# Side-chain swaps in an antibody against a PilZ domain protein

The target is a bacterial PilZ domain protein: MVEKRKTGRSKKRLSLRFGTDTPSRLAFTEDVSPRGLFIKTTNLCPPGTLIQIELELPDSEPVFLEGMVRWSKKVPPQVIHLVRKSGMGIKITQFIAGEERYRRFIDELRRTP

The starting antibody Fv, numbered sequentially along each chain: VH: EVQLVESGGGLVQPGGSLRLSCAASGFFISDARIHWVRQAPGKGLEWVASIRPSKSSISYADSVKGRFTISADTSKNTAYLQMNSLRAEDTAVYYCARNIFRGFLYWGQGTLVTVSS VL: DIQMTQSPSSLSASVGDRVTITCRASQSIKTGLAWYQQKPGKAPKLLIYSDSILLSGVPSRFSGSRSGTDFTLTISSLQPEDFATYYCQQDYGNTSTFGQGTKVEIK

Co-folded model of the target and the binder:
Amino acid sequence: MVEKRKTGRSKKRLSLRFGTDTPSRLAFTEDVSPRGLFIKTTNLCPPGTLIQIELELPDSEPVFLEGMVRWSKKVPPQVIHLVRKSGMGIKITQFIAGEERYRRFIDELRRTP
Amino acid sequence: EVQLVESGGGLVQPGGSLRLSCAASGFFISDARIHWVRQAPGKGLEWVASIRPSKSSISYADSVKGRFTISADTSKNTAYLQMNSLRAEDTAVYYCARNIFRGFLYWGQGTLVTVSS
Amino acid sequence: DIQMTQSPSSLSASVGDRVTITCRASQSIKTGLAWYQQKPGKAPKLLIYSDSILLSGVPSRFSGSRSGTDFTLTISSLQPEDFATYYCQQDYGNTSTFGQGTKVEIK
Repeated sequence: MVEKRKTGRSKKRLSLRFGTDTPSRLAFTEDVSPRGLFIKTTNLCPPGTLIQIELELPDSEPVFLEGMVRWSKKVPPQVIHLVRKSGMGIKITQFIAGEERYRRFIDELRRTP
Repeated sequence: EVQLVESGGGLVQPGGSLRLSCAASGFFISDARIHWVRQAPGKGLEWVASIRPSKSSISYADSVKGRFTISADTSKNTAYLQMNSLRAEDTAVYYCARNIFRGFLYWGQGTLVTVSS
Repeated sequence: DIQMTQSPSSLSASVGDRVTITCRASQSIKTGLAWYQQKPGKAPKLLIYSDSILLSGVPSRFSGSRSGTDFTLTISSLQPEDFATYYCQQDYGNTSTFGQGTKVEIK
């Protein structure tokens, strides 16, 4: 029997902008956690890249953060049954602004079934 | 952990040359814009130059154009400032810095350049 | 080049005072003014970017604002650790310019 992993991740689509110099590229999250994001995008950065993220929250000011790309993956279109999409797994390395807003938002998601 | 470490400062005579290094760790300089900022003793901050290696984008302050050259070696993750035709007014602590959201969040500790006869 | 004229060049204030530092750009700039604190012997520390966005960990007594080409850093209730020199910086286009600095001394 396959054991379920608890990751602390919540599926949530949030609008964002990201980049290595300025956060100019639009994308969306696929899931979020206290320490990480999965960004759905075809504009992939290699693992180890440090990116700047302006993350939009519903009903509050944006969160500004820096994250390191842990994983990047391009999914071929013919494999439609995959759980994951093309994108990047991001470890949040530093909150630049809005950390309390992010934590509150994540806590609300984890309370909501 | 992001770090920037400057080296190569020292005493040099007017008209001389010196090359500063900015070794980066925790990120790839090929993906970033690296800046040099200097501060003469007891004076304010003066932006000197920037490079974005991935775009071949280089800019200089008017005070150093034609004398200073910024470059990068992405295989060593290091930026350089070649300073030629040095003058007494180039005496300063030289910092390298990396911008985030158009602010310089990460700074090195600085390296002192003294131009004196 | 865009010039940033910062005033005052120095000021003395008591703990608890409201302190205001102003920068003026020589021409309209699109966005992106930053404010730095620097203590002797240390590299500058970014406090505020994009006119008014406060970095995480910076006390809420710091704030920034913009009115046309005038930019303001405000410390609402000065604390002993705020004794430092403050710089504004524009980073528009491919060049950058700092203000001359404001030394804040606690009386």

All structures and binding effects here come from computation, not measurement.

## Candidate 1: heavy I100T

Problem: What happens when an isoleucine in CDR-H3 becomes a smaller, polar threonine?

Solution: Predicted binding is stronger, and this candidate becomes the running best. Heavy I100 lay against target Q52, E66 and I96, whereas threonine keeps only Q52. Contact alone does not explain the gain, but a small hydroxyl-bearing side chain may suit the polar Q52 and E66 better than a hydrocarbon does.

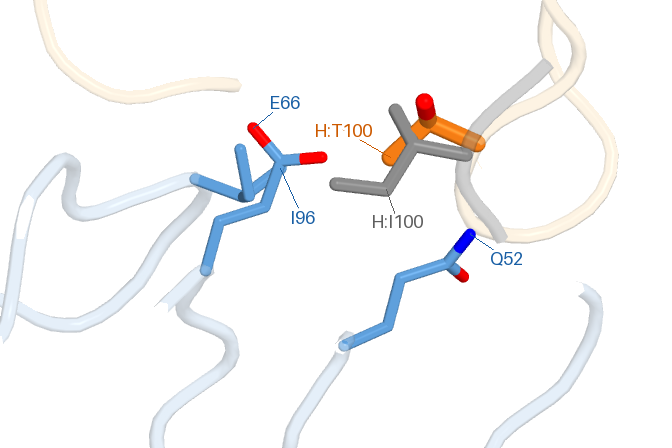
Heavy I100T beside target Q52, E66 and I96, with the old side chain gray, the new one orange and target residues blue. Throughout, dashed lines are the polar contacts of just the one model drawn; the text counts only contacts that most of the models share.

## Candidate 2: light I53A/L54N

Problem: How does CDR-L2 respond to losing two bulky hydrophobic side chains?

Solution: Computed binding goes down, so neither swap is kept. Alanine loses the contact light I53 made with target F64, and light S56 gives up a hydrogen bond to the target I96 backbone. Position 54 only grazes the target either way. Uncovering F64 is a plausible cost, though the swaps are not separated.

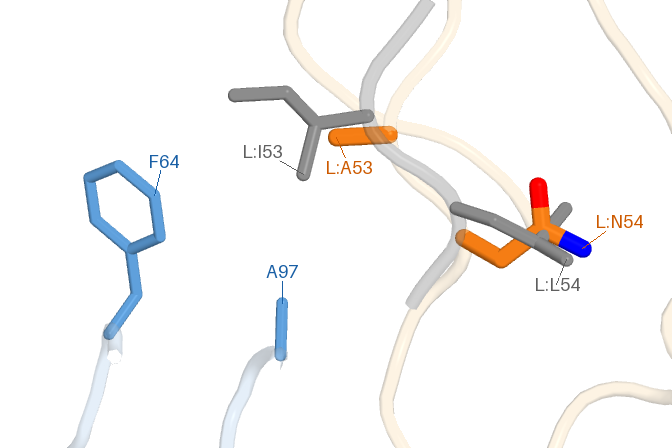
Light I53A/L54N near target F64 and A97.

## Candidate 3: heavy R52Y and light Y49L/N94S

Problem: What follows from an aromatic ring in CDR-H2, together with smaller residues in the light framework and CDR-L3?

Solution: The combination is predicted to be beneficial, and all three swaps enter the running best. Heavy Y52 gives up arginine's salt bridge to target D21 but still rests against it and hydrogen-bonds to T20. Light L49 loses tyrosine's contact with target F64, and light 94 remains outside the interface. Heavy F101 and R102 newly reach target L65 and T22, respectively. The loops may settle better, but no single swap can take the credit.

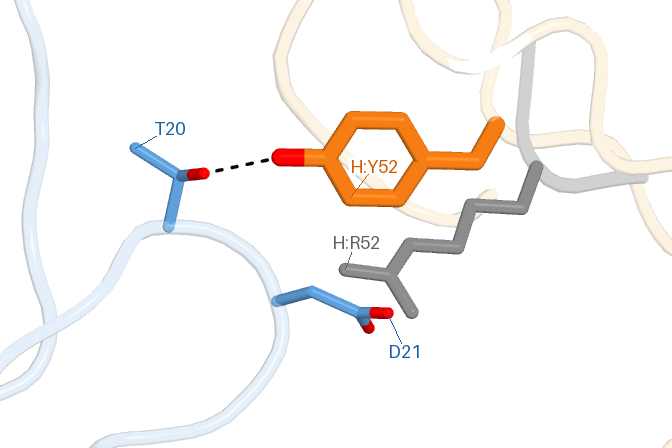
Heavy R52Y beside target T20 and D21.

## Candidate 4: light L55V

Problem: Does shortening this CDR-L2 leucine matter?

Solution: The swap is predicted to be neutral and is not adopted. Valine largely withdraws from target I96, while heavy T100 moves into contact with it. One neighbor may be making up for the other at this hydrophobic spot.

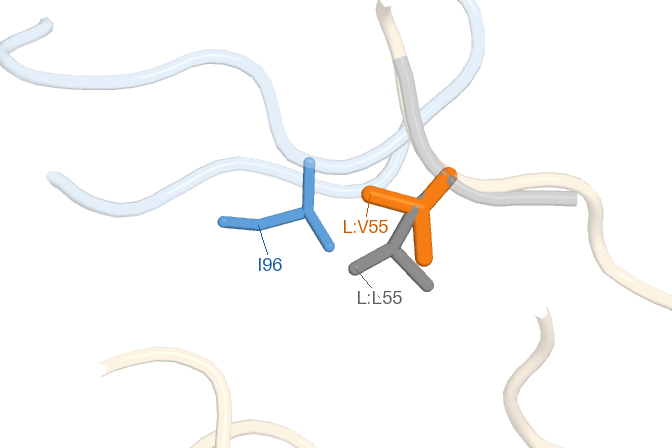
Light L55V beside target I96.

## Candidate 5: heavy F28D/R102Y

Problem: What do an acid in CDR-H1 and a tyrosine in CDR-H3 do together?

Solution: This candidate is predicted to bind worse and is set aside. Heavy F28 covered target G48 and T49, whereas aspartate only brushes G48. Heavy Y102 meets target T22, as arginine did. A short, charged group is probably a poor substitute for a ring on that uncharged patch, although either swap could be responsible.

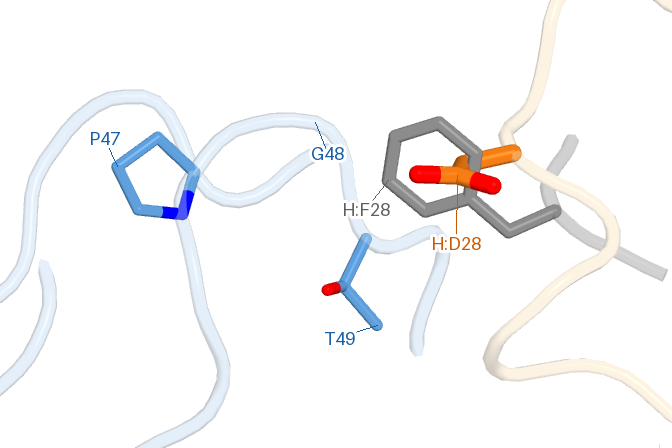
Heavy F28D near target P47, G48 and T49.

## Candidate 6: heavy N99K/G103A

Problem: How does CDR-H3 take an added positive charge and an extra methyl group?

Solution: Predicted binding is about the same, and the running best stands. Heavy N99 only skims target D21 and Q52, and lysine skims Q52 without pairing with the acidic D21. Heavy 103 has no lasting contact as either residue. A charge that finds no partner seems to add little.

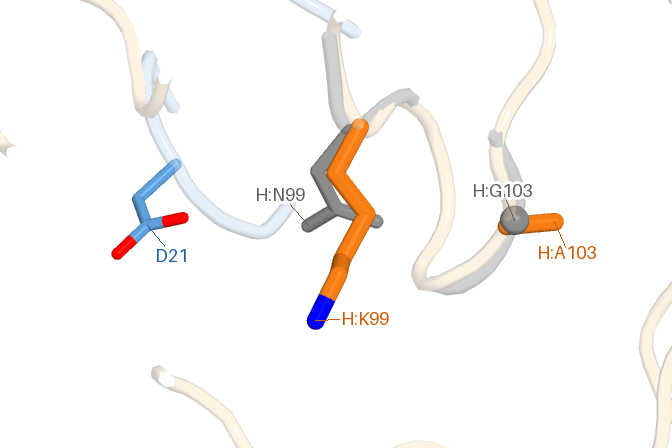
Heavy N99K/G103A with target D21.

## Candidate 7: heavy R98Y and light L55V

Problem: What if the arginine at the base of CDR-H3 becomes tyrosine while light 55 is shortened?

Solution: The pair is predicted to destabilize the complex and is dropped. Heavy R98 formed a salt bridge with target E66, which uncharged tyrosine cannot replace. Light V55 again retreats from target I96. Since L55V alone is neutral in the predictions, suspicion falls on R98Y.

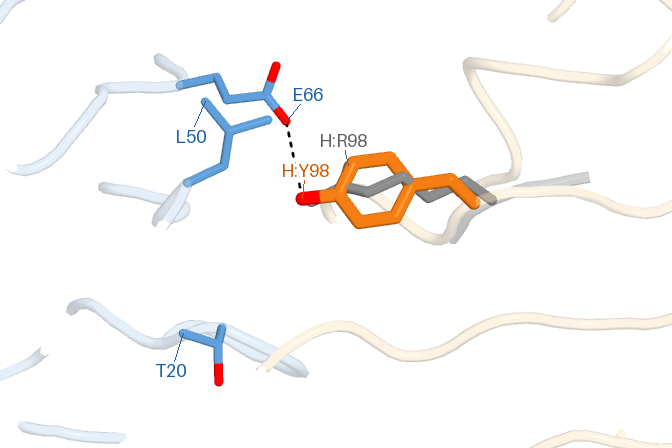
Heavy R98Y near target T20, L50 and E66.

## Candidate 8: heavy T100Y and light I53M

Problem: What comes of a larger side chain in CDR-H3 and a longer one in CDR-L2?

Solution: Predicted binding is weaker, so the running best is unchanged. Heavy Y100 keeps threonine's current contacts with target Q52 and E66, adding I96 and a hydrogen bond to E66. Light M53 extends beyond target F64 to P62 and A97. However, heavy F27 and F28 lose their hold on target G48, T49 and L50. Extra bulk in one place may lift the antibody away in another.

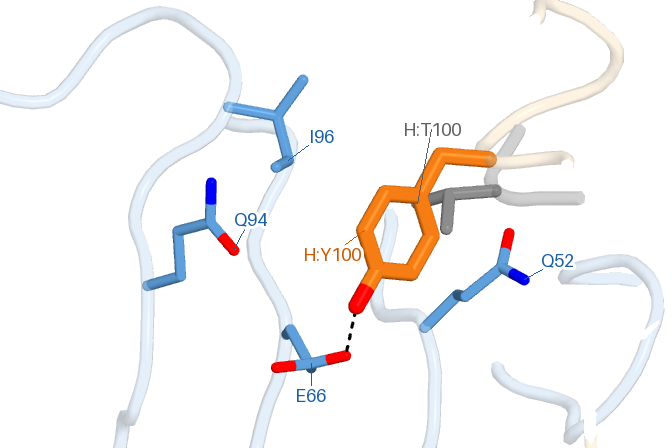
Heavy T100Y among target Q52, E66, Q94 and I96.

## Candidate 9: heavy R98Y

Problem: What does this swap do by itself?

Solution: It is predicted to be deleterious and is not kept. Tyrosine leans on target L50, but the salt bridge to E66 is gone, and heavy F28, T100 and R102 each lose contact with a target neighbor. With the swap isolated, the likely lesson is that hydrophobic contact here does not repay the lost charge pair.

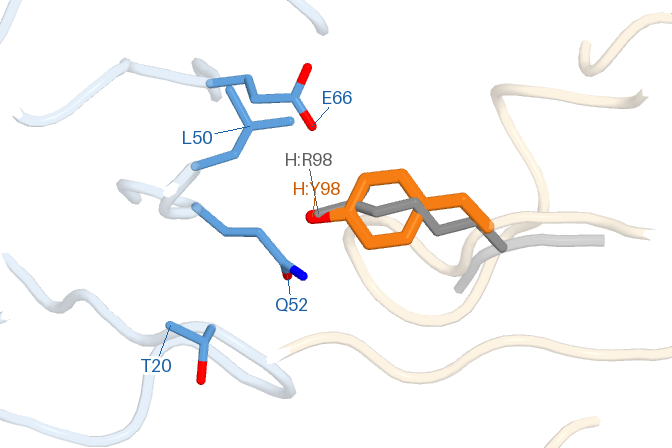
Heavy R98Y with target T20, L50, Q52 and E66.

## Candidate 10: heavy F28V/Y52P and light S56N

Problem: How does the design fare with two aromatic rings removed and an amide added to CDR-L2?

Solution: Computed binding holds roughly level, and the swaps are not carried forward. Heavy V28 leaves target G48 and T49, and heavy P52 leaves T20 and D21. Light N56 keeps the backbone-to-backbone bond with target I96, meets F95 and hydrogen-bonds to E99. Heavy D31 and P53 also pick up target T20 and D21, so gains may offset losses.

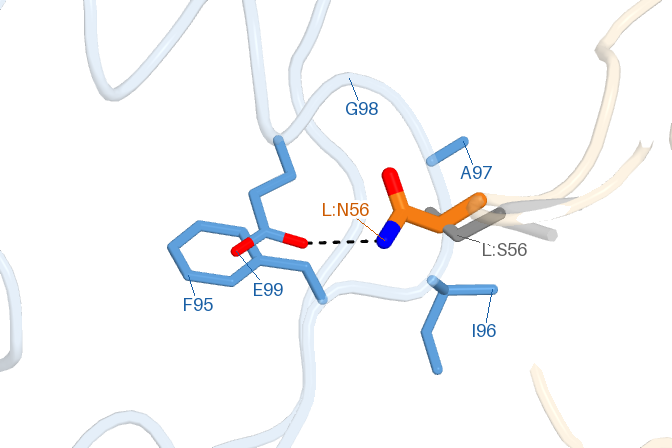
Light S56N beside target F95, I96, A97, G98 and E99.

## Candidate 11: heavy F28S/R33Y/Y52K

Problem: What happens when a positive charge moves from CDR-H1 to CDR-H2 and heavy 28 becomes serine?

Solution: Predicted binding is much weaker, and the candidate is discarded. Heavy Y33 still touches target D21 but loses arginine's salt bridge, while heavy K52 forms one of its own. Heavy S28 trades the ring's cover of target G48 and T49 for a backbone hydrogen bond to G48. Supplying D21 with a positive partner is apparently not enough, and the contacts leave the size of the drop unexplained.

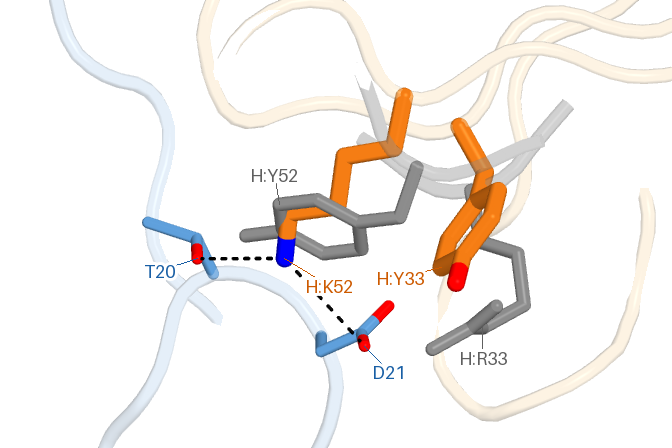
Heavy R33Y/Y52K beside target T20 and D21.

## Candidate 12: heavy F27Y/L105I

Problem: Can two conservative swaps, in CDR-H1 and CDR-H3, make a difference?

Solution: Computed binding goes up, making this the running best. Heavy Y27 lies on target L50 as phenylalanine did, and heavy I105 sits against target I96, which leucine hardly reached. The heavy D31 backbone now hydrogen-bonds to target T20 and D21, and heavy A32 meets D21. Closer fit may explain the gain, which comes despite losing heavy R33's salt bridge and heavy Y52's hydrogen bond.

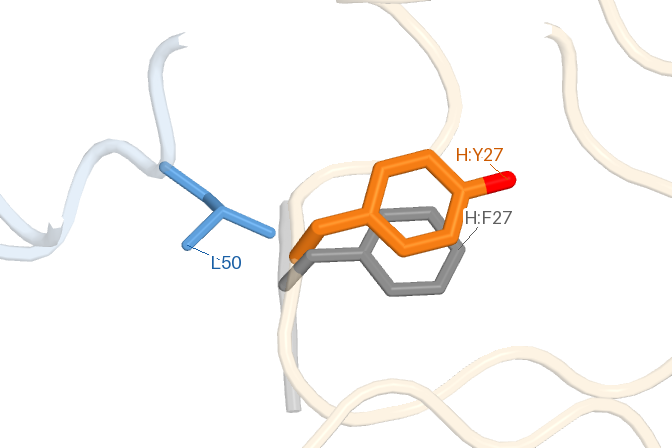
Heavy F27Y beside target L50.

## Candidate 13: heavy R98Q/Y106I and light S56T

Problem: What results from changing both ends of CDR-H3 and adding a methyl group in CDR-L2?

Solution: The design is predicted to bind worse, so nothing is retained. Target E66 loses both its salt bridge with heavy R98 and its hydrogen bond with heavy Y106. Light T56 adds hydrogen bonds to the target backbone at F95 and I96 and touches E99. Those additions seem insufficient to make up for stripping an acid of its partners.

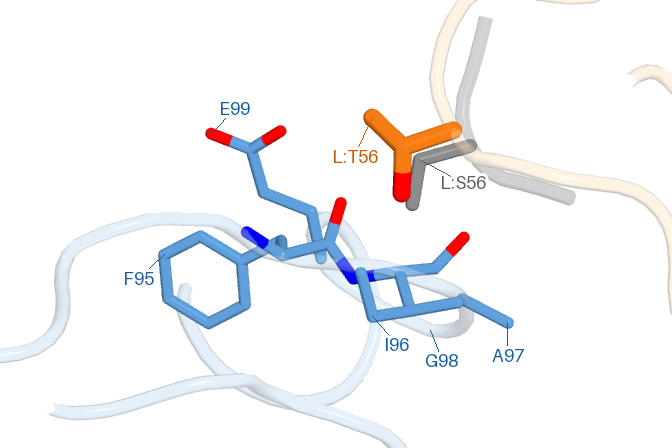
Light S56T near target F95, I96, A97, G98 and E99.

## Candidate 14: heavy G26Y/I105A and light L49A

Problem: What is the effect of a ring in place of a CDR-H1 glycine, plus two alanines elsewhere?

Solution: Computed binding falls sharply, and the running best stays. Heavy A105 and light A49 both lose touch with target I96, while heavy Y26 merely grazes target M68. Exposing I96 may be costly, and replacing a flexible glycine could also disturb CDR-H1, where heavy D31 loses its backbone bonds.

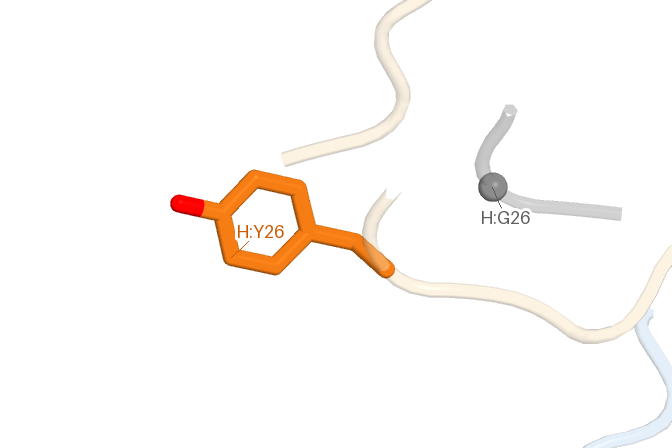
Heavy G26Y, with no target residue close enough to be drawn.

## Candidate 15: heavy K55S/N99K/R102G

Problem: How does redistributing positive charge across CDR-H2 and CDR-H3 play out?

Solution: Predicted binding is essentially unchanged, and the swaps are left behind. Heavy 55 and 102 have no regular target contact before or after. Heavy N99 now hydrogen-bonds to target D21 and Q52, and lysine forfeits those bonds, while heavy R98 gains one to the target T20 backbone. Not every modelled hydrogen bond appears to be essential.

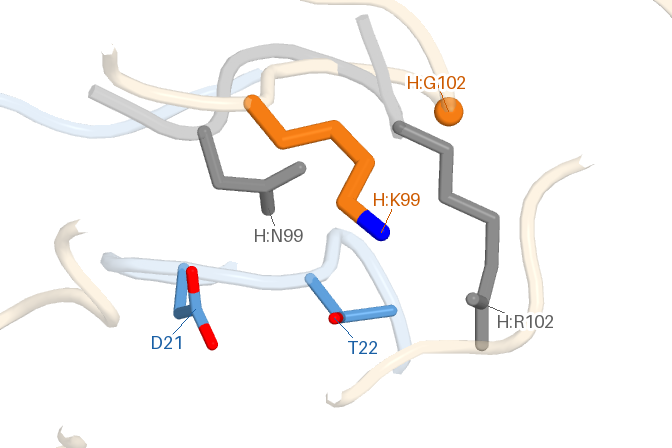
Heavy N99K/R102G near target D21 and T22.

## Candidate 16: heavy D31S/R98Y/F101D

Problem: What if CDR-H1 loses an acid, while CDR-H3 gains one and has its arginine at 98 replaced?

Solution: This candidate is predicted to bind far worse and is rejected. Its placement on the target is too uncertain to read new contacts. Previously, heavy F101 nestled among target P23, Q52, I53, F64, L65 and I96, heavy R98 paired with E66, and heavy D31 lay along T20 and D21. Burying an acid in that largely hydrophobic pocket is probably costly, but R98Y is already unfavorable alone.

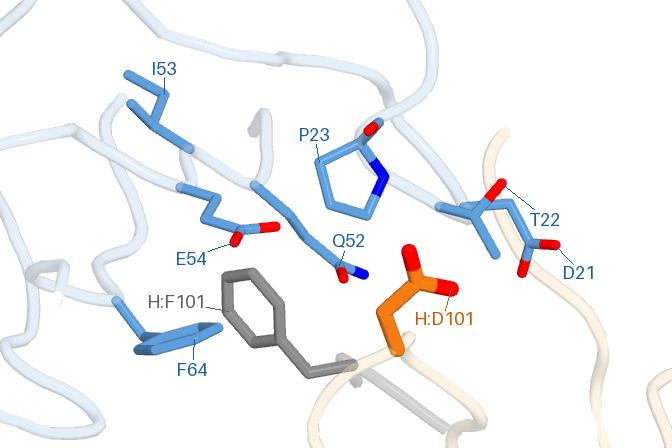
Heavy F101D laid onto the earlier design's pose, with target D21, T22, P23, Q52, I53, E54 and F64.

## Candidate 17: heavy F28V/R33L

Problem: How do two aliphatic replacements in CDR-H1 fare?

Solution: They are predicted to destabilize the complex greatly and are not kept. Heavy V28 only brushes target G48, and heavy L33 loses the backbone hydrogen bond that arginine made to target D21. Heavy D31, A32 and N99 also lose links to D21. Because F28V appeared in a neutral candidate, R33L is the stronger suspect, though the backgrounds differ.

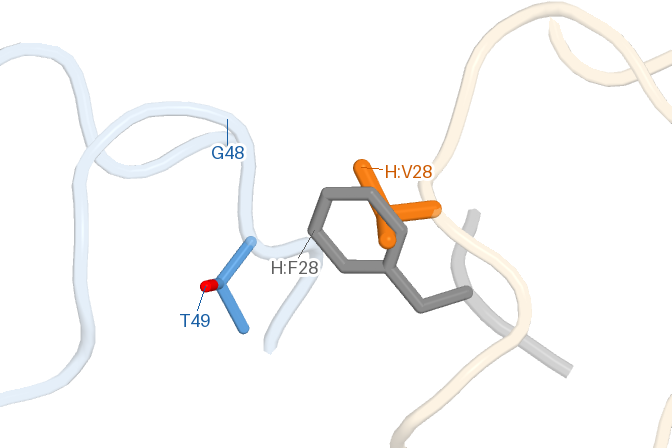
Heavy F28V near target G48 and T49.

## The final design

The overall best is candidate 12, carrying heavy F27Y/R52Y/I100T/L105I and light Y49L/N94S. It is predicted to bind far better than the start, with a confidently modelled interface.

Its sequence is: VH: EVQLVESGGGLVQPGGSLRLSCAASGYFISDARIHWVRQAPGKGLEWVASIYPSKSSISYADSVKGRFTISADTSKNTAYLQMNSLRAEDTAVYYCARNTFRGFIYWGQGTLVTVSS VL: DIQMTQSPSSLSASVGDRVTITCRASQSIKTGLAWYQQKPGKAPKLLILSDSILLSGVPSRFSGSRSGTDFTLTISSLQPEDFATYYCQQDYGSTSTFGQGTKVEIK

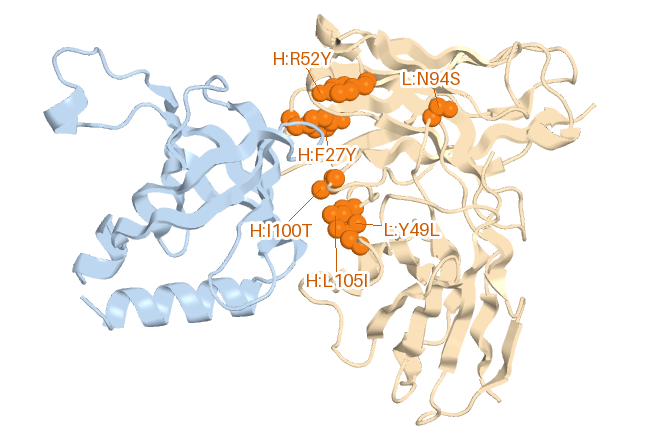
The final complex, with the target pale blue, the binder pale orange and side chains that differ from the start as orange spheres.

## What this target wants

The predictions favor hydrophobic cover for target F64 and I96. Heavy F101 reaches both, supported by light I53 at F64 and by heavy I105 and light L55 at I96, where light V55 is also tolerated. Light S56 adds a backbone hydrogen bond to I96. Nearby, small, polar threonine is favored at heavy 100.

Target E66 appears to want a positive partner at heavy 98, with heavy Y106 lending a hydrogen bond. Arginine at 98 is the best-supported requirement, since its replacement was tested alone. Around target T20 and D21, the predictions favor a close fit with heavy 31 to 33, retaining R33, over simply adding salt bridges. Aromatic heavy Y27 and F28 cover target G48 to L50, although one combination tolerates losing the ring at 28.

The predictions argue against leaving E66 unpaired and, less certainly because the swaps came in groups, against acids at heavy 28 or 101, a large ring at heavy 100, and alanines beside target F64 or I96.